# Side-chain substitutions in an antibody Fv against a Selaginella leucine-rich repeat protein

The target is a leucine-rich repeat-containing N-terminal plant-type domain-containing protein from Selaginella moellendorffii.

Target sequence: MRLSSNIITGRIPPELGQLTQVTGLYLDDNAIAGEIPRSLANLTSLQRMNLAQNRLTGKIPVEFLALKRLRYLNVSHNQLTGAIPDGAPLSTMDPENFAGNPGLCGKPLSPCPTKP

Starting Fv, numbered sequentially along each chain: VH: DVQLQESGPSLVKPSQTLSLTCSVTGDSITSGSWSWIRKFPGNRLEYMGYVFDEGITGYNPSLKSRISITRDTSKNQYYLDLNSVTTEDTATYYCANRRGGYWGQGTLVTVSA VL: DIVLTQSPATLSVTPGNSVSLSCRASQSLFFELHWYQQKSHESPRLLIKAADTRLSGIPSRFSGSGSGTDFTLSINSVETEDFGMYFCQQKLEKLYTFGGGTKLEIK

The two are predicted to dock like this:
Amino acid sequence: MRLSSNIITGRIPPELGQLTQVTGLYLDDNAIAGEIPRSLANLTSLQRMNLAQNRLTGKIPVEFLALKRLRYLNVSHNQLTGAIPDGAPLSTMDPENFAGNPGLCGKPLSPCPTKP
Amino acid sequence: DVQLQESGPSLVKPSQTLSLTCSVTGDSITSGSWSWIRKFPGNRLEYMGYVFDEGITGYNPSLKSRISITRDTSKNQYYLDLNSVTTEDTATYYCANRRGGYWGQGTLVTVSA
Amino acid sequence: DIVLTQSPATLSVTPGNSVSLSCRASQSLFFELHWYQQKSHESPRLLIKAADTRLSGIPSRFSGSGSGTDFTLSINSVETEDFGMYFCQQKLEKLYTFGGGTKLEIK
């Protein structure tokens, strides 16, 4: 399923998590805002997710660690923040696919800063 | 404009280490990730590996432990070291940004006794 | 490993005619297939990213199509400057492997 280039207005609808048979979700290169819904972790057949080049904010949901079939995640060039959930499948993914989010840290990117 | 330029020896003897430098101008190497690619005689391209951030690398399994890609942010350069070369490593070596929009001109390295 | 098979290996065309170049993947890439041109004595040049998205400055006679395992680069009305090598590249996995190439030459 490729919805690149301007179909979804505003926010990612949490109802997309109901499409449990979807193996690929491409929403890249839009003006999508808001946070990534944790309900996308219900897409247990998902192998690829591309959310790059949007205005997404907040954290990558920790629930994405449950996506055991996920081989590709691209969230580059958004406004995401916080630690990338620590573990497979996320920690082994391409670091370039998380770049362009100044607030992101943790594998596959550089470690998050420690506080005194 | 981003520009990349390879430098290093054009001739290396078998069993030695091939060492190349890529000099980057027009952008900081900390802004992205950077690749080494080689083109064999017969027009076959091989993706050798990349470096991203401090110490984050990925290497083609066919090169096993022979390859090392490092960077020096103070010089805005990154490097290829390929150990234990054979005549099969004769190729034109390119540096490129990993997204593939900017490439160096390439440098031919011949491995010959 | 992902294997990319390009066909034909050589394609002879008279300028003004149109051609299509094939790239087939050993596993689904979805849209993570990219096309490069390399002319004699030049470095590779990225033409098409993500199966179908032409880069800025690339002439409109170049177009890409396909998804999954079967991808096509089309050149409408080939010009003399278009002769050279064409490579597909996958960016699904971190080691961005290339196809074996298609040589486009004058008939």

All structures and binding outcomes here are computed, and none has been checked by experiment.

## Heavy-chain F52P and R98K with light-chain E32L

This triple mutant is a poorer predicted binder than the starting design, which serves as the reference. In the reference, heavy-chain F52 in CDR-H2 rests against target P95 and L109, and heavy-chain R98 in CDR-H3 forms salt bridges with target D94 and E96. Light-chain E32 in CDR-L1 hydrogen-bonds to target Y72 and lies against it.

The mutant cannot be placed reliably on the target, so explanations are inferences from the old contacts. Proline removes an aromatic surface, lysine lacks arginine's broad guanidinium group, and leucine has no polar side-chain atoms. Any of these could be responsible.

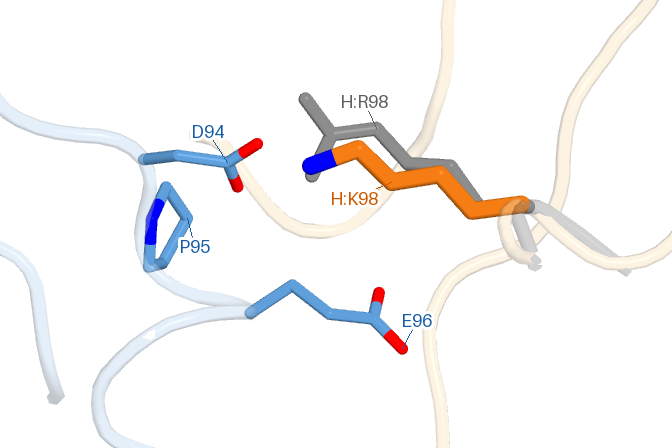
Heavy-chain R98K is overlaid on the reference pose near target D94, P95 and E96, with the old side chain gray, the new one orange and target residues blue. Only one of the repeated predictions is pictured each time, with dashes for its possible hydrogen bonds; a bond that most other predictions lack is treated as absent in the text.

## Light-chain F31Q, E32L and T53L

Predicted binding is reduced by these substitutions. Light-chain F31 in CDR-L1 normally lies against target R2 and Y26, partners that suit an aromatic ring, whereas light-chain T53 in CDR-L2 only grazes R2. No dependable pose emerges. Losing the ring and the neighboring carboxylate together is a plausible cause.

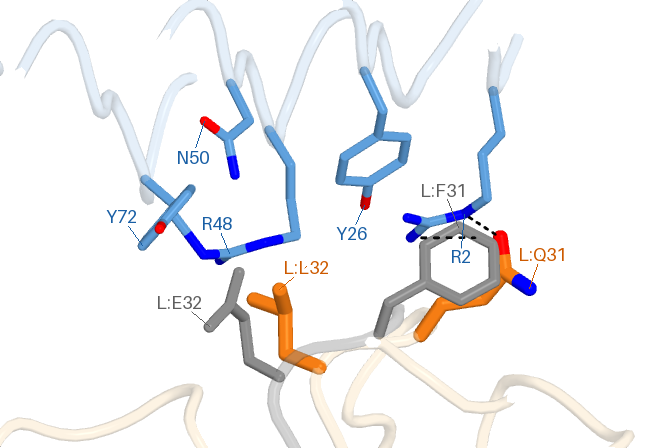
Light-chain E32L and F31Q are shown with target R2, Y26, R48, N50 and Y72.

## Light-chain A50N and L92I

With this pair, the modelled interface improves, and the mutant becomes the reference. Light-chain position 50 in CDR-L2 brushes target R2 both before and after. In CDR-L3, light-chain L92 lies against target R48 and Y72, while isoleucine keeps only R48. The hydrogen bond from light-chain Q27 to target R71 also disappears. These contacts do not explain the gain, and neither substitution can be credited alone.

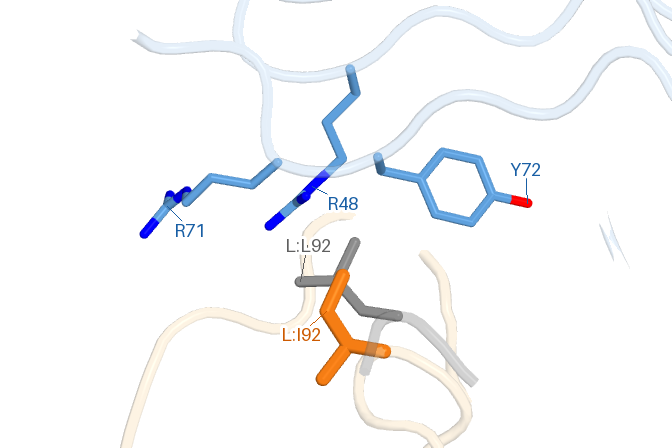
Light-chain L92I is shown beside target R48, R71 and Y72.

## Light-chain E32K and D52T

The double mutant comes out far behind in the prediction, with no trustworthy pose. In the current reference, light-chain E32 hydrogen-bonds to target Y26 and touches Y72, and light-chain D52 in CDR-L2 forms a salt bridge with target R2. One acid becomes basic and the other neutral, which probably suits poorly a surface presenting target R2 and R48.

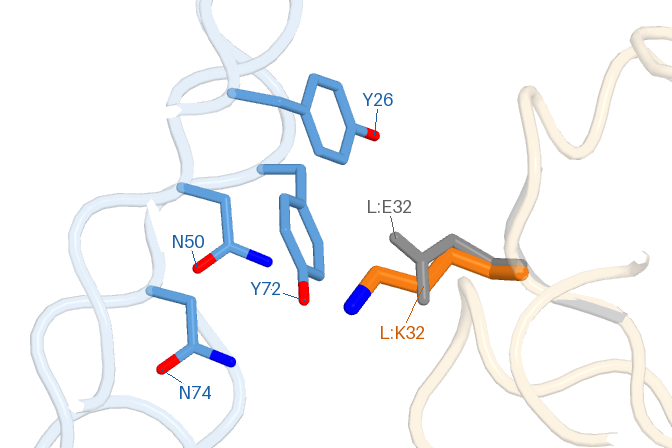
Light-chain E32K is superimposed on the reference pose among target Y26, N50, Y72 and N74.

## Light-chain I92Y

On its own, I92Y is predicted to be harmful. The isoleucine sits against target R48, and with tyrosine the binding position becomes uncertain. Aromatic rings often pair well with arginine, so the old contact offers no clear explanation. The reach or polarity of the hydroxyl may be awkward here.

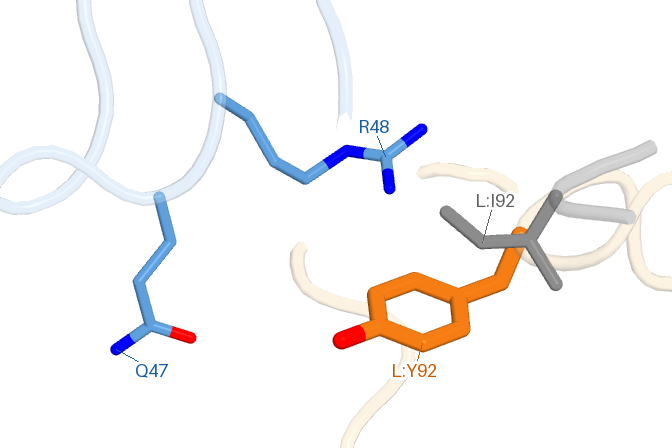
Light-chain I92Y appears next to target Q47 and R48.

## Light-chain F31W

Predicted binding is essentially unchanged by F31W, and the reference keeps phenylalanine. Tryptophan lies against the same target residues, R2 and Y26. Nearby, light-chain F30 gains contact with target Q47, while light-chain E32 stops packing against target Y72. The site appears to accommodate a larger ring without rewarding it.

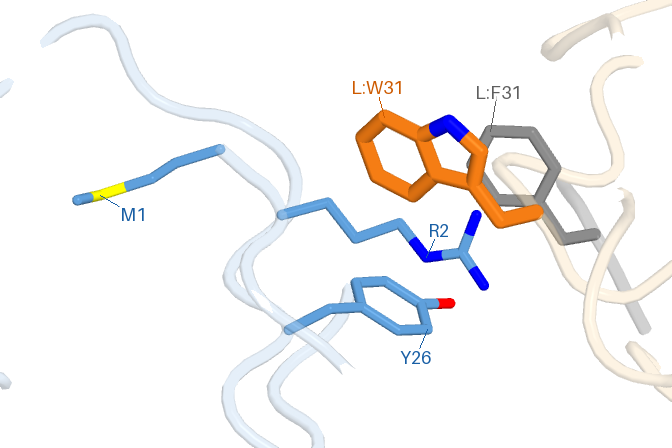
Light-chain F31W is shown with target M1, R2 and Y26.

## Heavy-chain R99E with light-chain E32K

Under these two charge reversals, the modelled interface deteriorates sharply. Heavy-chain R99 in CDR-H3 makes only glancing contact with target Q53, H77 and E96 in this reference, but a glutamate would bring negative charge toward E96. Lysine at light-chain 32 again removes the carboxylate that bonds to target Y26. The model finds no convincing pose, and an electrostatic mismatch at either site could be the reason.

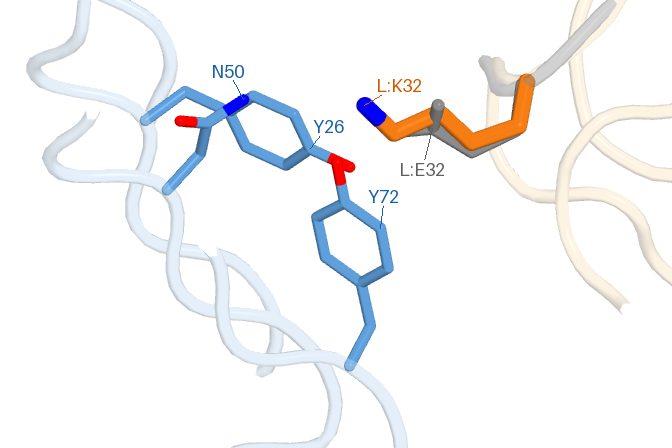
Light-chain E32K is laid over the reference pose near target Y26, N50 and Y72.

## Heavy-chain G32A and I56L with light-chain E32L

This combination is a much poorer predicted binder, and its placement is unresolved. Heavy-chain G32 in CDR-H1 skims target E96, and heavy-chain I56 in CDR-H2 rests on target L109. Both substitutions are modest, although alanine restricts the backbone and leucine shifts a branch point. E32L gives up the hydrogen bond to target Y26. Its recurrence in unfavorable mutants casts suspicion on it without isolating its effect.

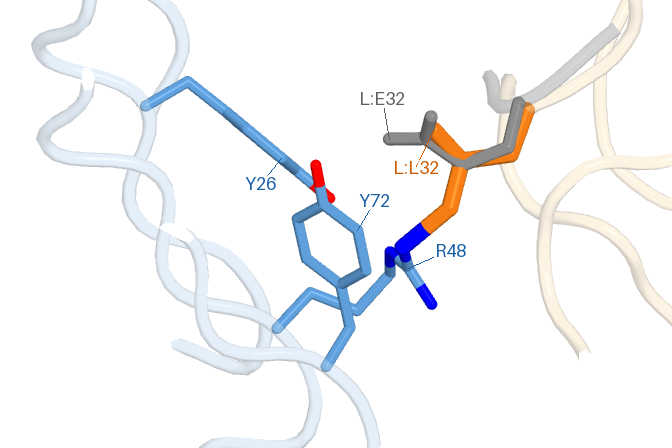
Light-chain E32L is drawn with target Y26, R48 and Y72.

## Heavy-chain R98S and R99F with light-chain F30L

Together, these substitutions are predicted to be very harmful. Heavy-chain R98 loses the charge needed for its salt bridge with target D94, and the lightly engaged R99 is neutralized too. In CDR-L1, light-chain F30 covers target G24, Y26 and R48 on the strands, where a flat ring can approach the glycine closely. Leucine may fill this space less well. No reliable pose is available to separate these effects.

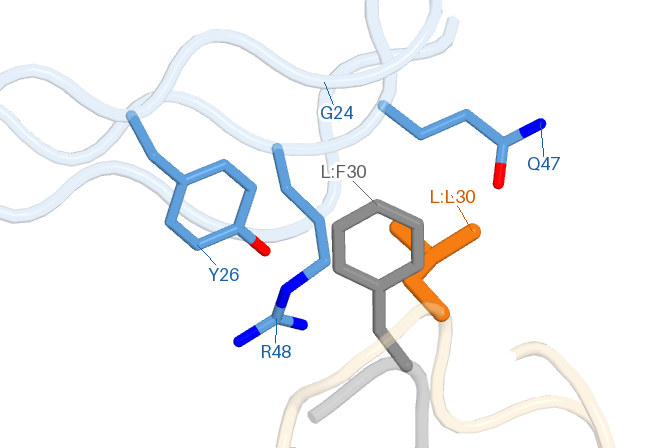
Light-chain F30L is shown against target G24, Y26, Q47 and R48.

## Light-chain K94R

The K94R mutant comes out ahead in the prediction and becomes the reference. Lysine at this CDR-L3 position hydrogen-bonds to the backbone of target T92 and lies against M93 and D94. Arginine bonds to the backbones of both T92 and M93 while staying against D94. Its guanidinium can donate hydrogen bonds to neighboring carbonyls at once, which probably accounts for the gain.

Elsewhere, light-chain F30 picks up target Q47, and light-chain E32 shifts its packing from target Y72 to Y26. Light-chain Y96 loses its hydrogen bond to target D94, a loss the design evidently tolerates.

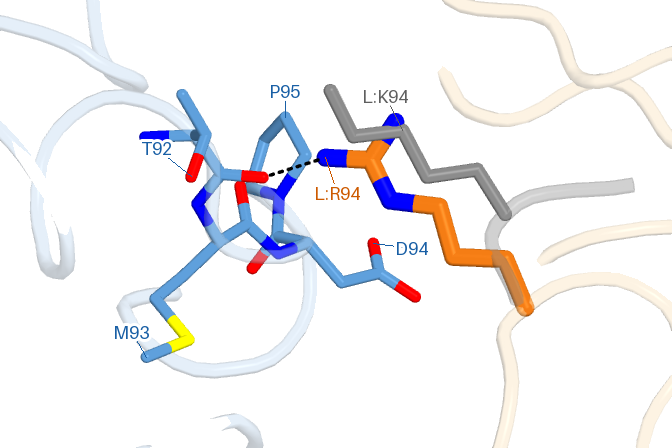
Light-chain K94R is shown alongside target T92, M93, D94 and P95.

## Heavy-chain F52Y and G101P with light-chain I92F

Predicted binding is greatly improved, and all three substitutions pass into the reference. Their own contacts hardly change. Heavy-chain Y52 lies on target P95 and E96 as phenylalanine does, and heavy-chain position 101 has no consistent target contact either way. Light-chain F92 keeps isoleucine's packing and backbone hydrogen bond with target R48.

The gains appear at other residues. Heavy-chain S33 adds a backbone hydrogen bond to target E96, while heavy-chain R99 gains a salt bridge with target D94 and settles against E96. Proline may stiffen CDR-H3 in a useful conformation, but no mutant tests it alone. The result also suggests that a ring as such is not the difficulty with light-chain I92Y.

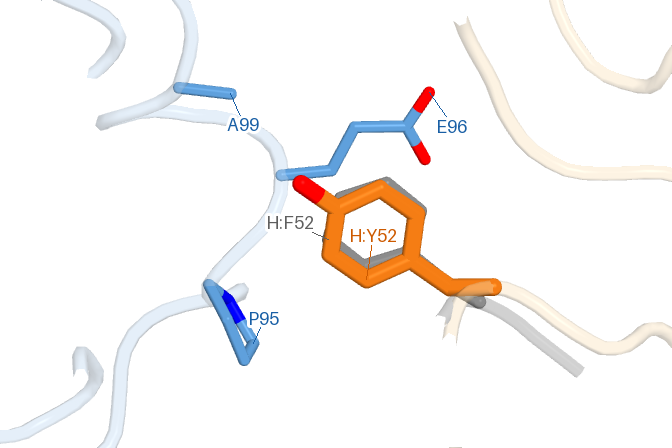
Heavy-chain F52Y is shown near target P95, E96 and A99.

## Heavy-chain S33K and R99K with light-chain D52N

This mutant falls far behind the reference in the prediction and has no well-defined pose. Heavy-chain S33 in CDR-H1 bonds to target E96 through both backbone and side chain, a close approach that lysine may crowd. Heavy-chain R99 now forms salt bridges with target D94 and E96 and hydrogen-bonds to N97, a network that lysine would struggle to span. Light-chain D52N preserves shape but removes the charge paired with target R2. Even conservative replacements may therefore be costly.

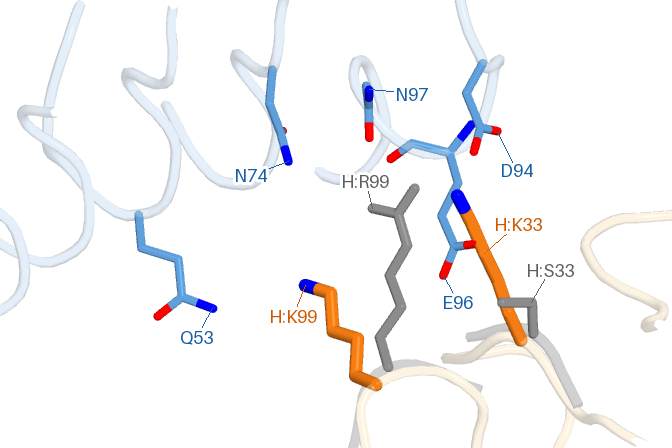
Heavy-chain R99K and S33K are overlaid on the reference pose with target Q53, N74, D94, E96 and N97.

## Heavy-chain Y52F with light-chain N50A and K91Y

These substitutions are predicted to be harmless but bring no clear benefit, so the reference stands. Heavy-chain F52 retains the contact with target P95 and E96. Light-chain position 50 bonds to target R2 through its backbone, which alanine does equally well, and light-chain position 91 in CDR-L3 makes no lasting contact. Unless effects cancel, neither the heavy-chain Y52 hydroxyl nor the light-chain N50 amide contributes much.

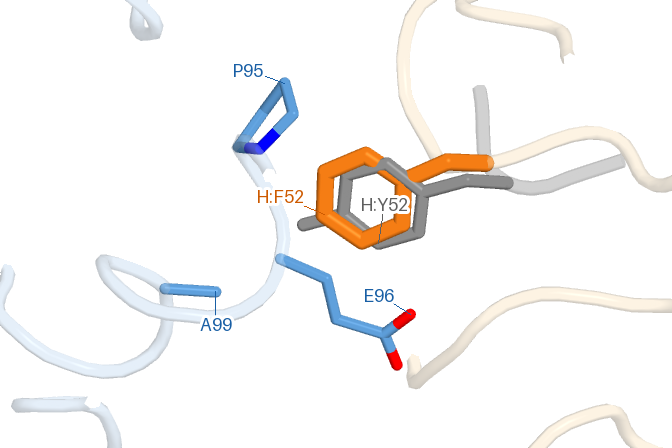
Heavy-chain Y52F is drawn beside target P95, E96 and A99.

## Heavy-chain Y52R with light-chain T53Y and R94F

The modelled interface deteriorates markedly with this set, leaving the pose uncertain. Heavy-chain Y52R removes the ring that covers target P95, and light-chain T53Y adds bulk where threonine only skirts target R2. Light-chain R94F cannot supply the side-chain hydrogen bonds to the backbones of target T92 and M93. That loss is a likely contributor, given the predicted benefit of arginine there.

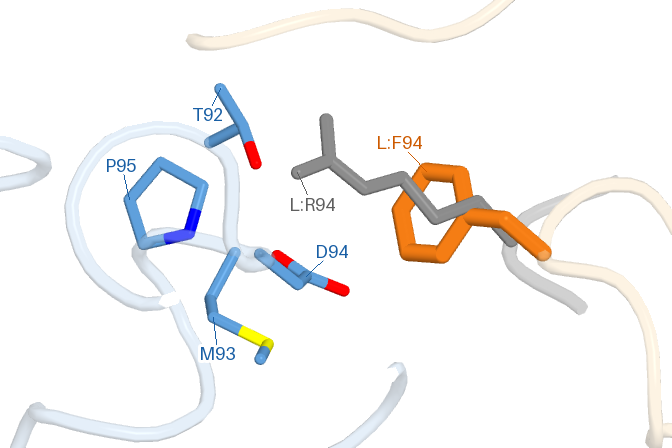
Light-chain R94F is superimposed on the reference pose near target T92, M93, D94 and P95.

## Light-chain F30G, F31I and R94T

Here predicted binding is severely reduced. Light-chain F30 spreads across target T23, G24, Y26, Q47 and R48, and glycine leaves nothing to cover them. Isoleucine removes the adjacent ring from target R2 and Y26, while threonine is probably too short to reach the backbones of target T92 and M93. The absence of a credible pose is consistent with weakening two separate patches at once.

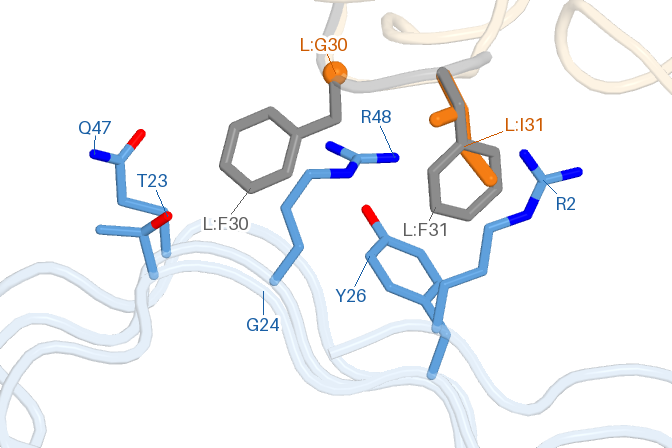
Light-chain F30G and F31I are laid over the reference pose with target R2, T23, G24, Y26, Q47 and R48.

## Heavy-chain S33Y with light-chain F31L and E32D

The resulting Fv is a far poorer predicted binder, and the model cannot settle on its position. Tyrosine puts a large ring where heavy-chain S33 bonds closely to target E96, and leucine takes the light-chain F31 ring away from target R2 and Y26. Light-chain E32 now hydrogen-bonds to target Y26 and forms a salt bridge with R48. Aspartate keeps the charge but may fall short of these partners.

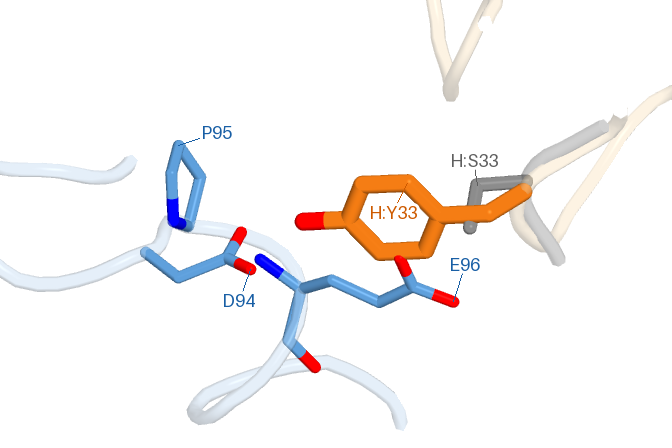
Heavy-chain S33Y is overlaid on the reference pose beside target D94, P95 and E96.

## The final design

The best design overall carries heavy-chain F52Y and G101P with light-chain A50N, L92F and K94R. Its predicted binding is far better than that of the starting Fv, although confidence in the modelled interface is only moderate.

Final sequence: VH: DVQLQESGPSLVKPSQTLSLTCSVTGDSITSGSWSWIRKFPGNRLEYMGYVYDEGITGYNPSLKSRISITRDTSKNQYYLDLNSVTTEDTATYYCANRRGPYWGQGTLVTVSA VL: DIVLTQSPATLSVTPGNSVSLSCRASQSLFFELHWYQQKSHESPRLLIKNADTRLSGIPSRFSGSGSGTDFTLSINSVETEDFGMYFCQQKFERLYTFGGGTKLEIK

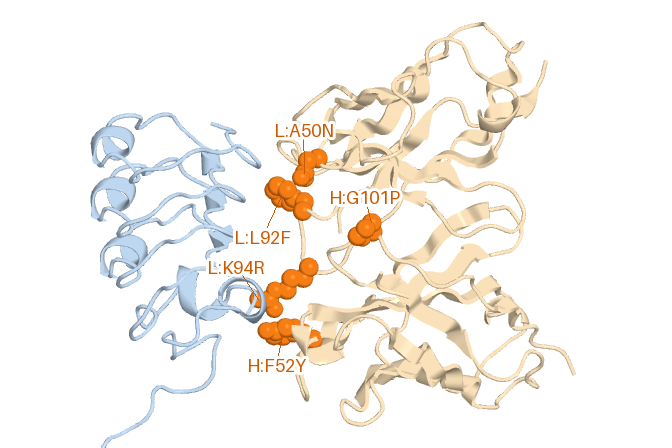
The whole final complex is shown with the target pale blue, the binder pale orange and side chains that differ from the start as orange spheres.

## What the predictions favor for this target

Around target T92 to N97, the predictions favor positive charge and hydrogen-bond donors. Heavy-chain R98 and R99 pair with target D94 and E96, and light-chain R94 engages the target backbone, where it outperforms lysine in a direct comparison. A small polar residue at heavy-chain 33 fits against target E96. Tyrosine or phenylalanine at heavy-chain 52 covers target P95 with help from heavy-chain I56. Heavy-chain P101 makes no steady contact but belongs to the combination with the largest predicted gain.

Around target R2, Y26 and R48, they favor rings flanked by acids: phenylalanine at light-chain 30 and 92, phenylalanine or tryptophan at light-chain 31, and the carboxylates of light-chain E32 and D52.

The predictions disfavor tyrosine at light-chain 92. Less certainly, since these changes occur only in combinations, they argue against replacing the interface arginines, stripping rings from CDR-L1, enlarging heavy-chain S33, and neutralizing, reversing or shortening the light-chain acids.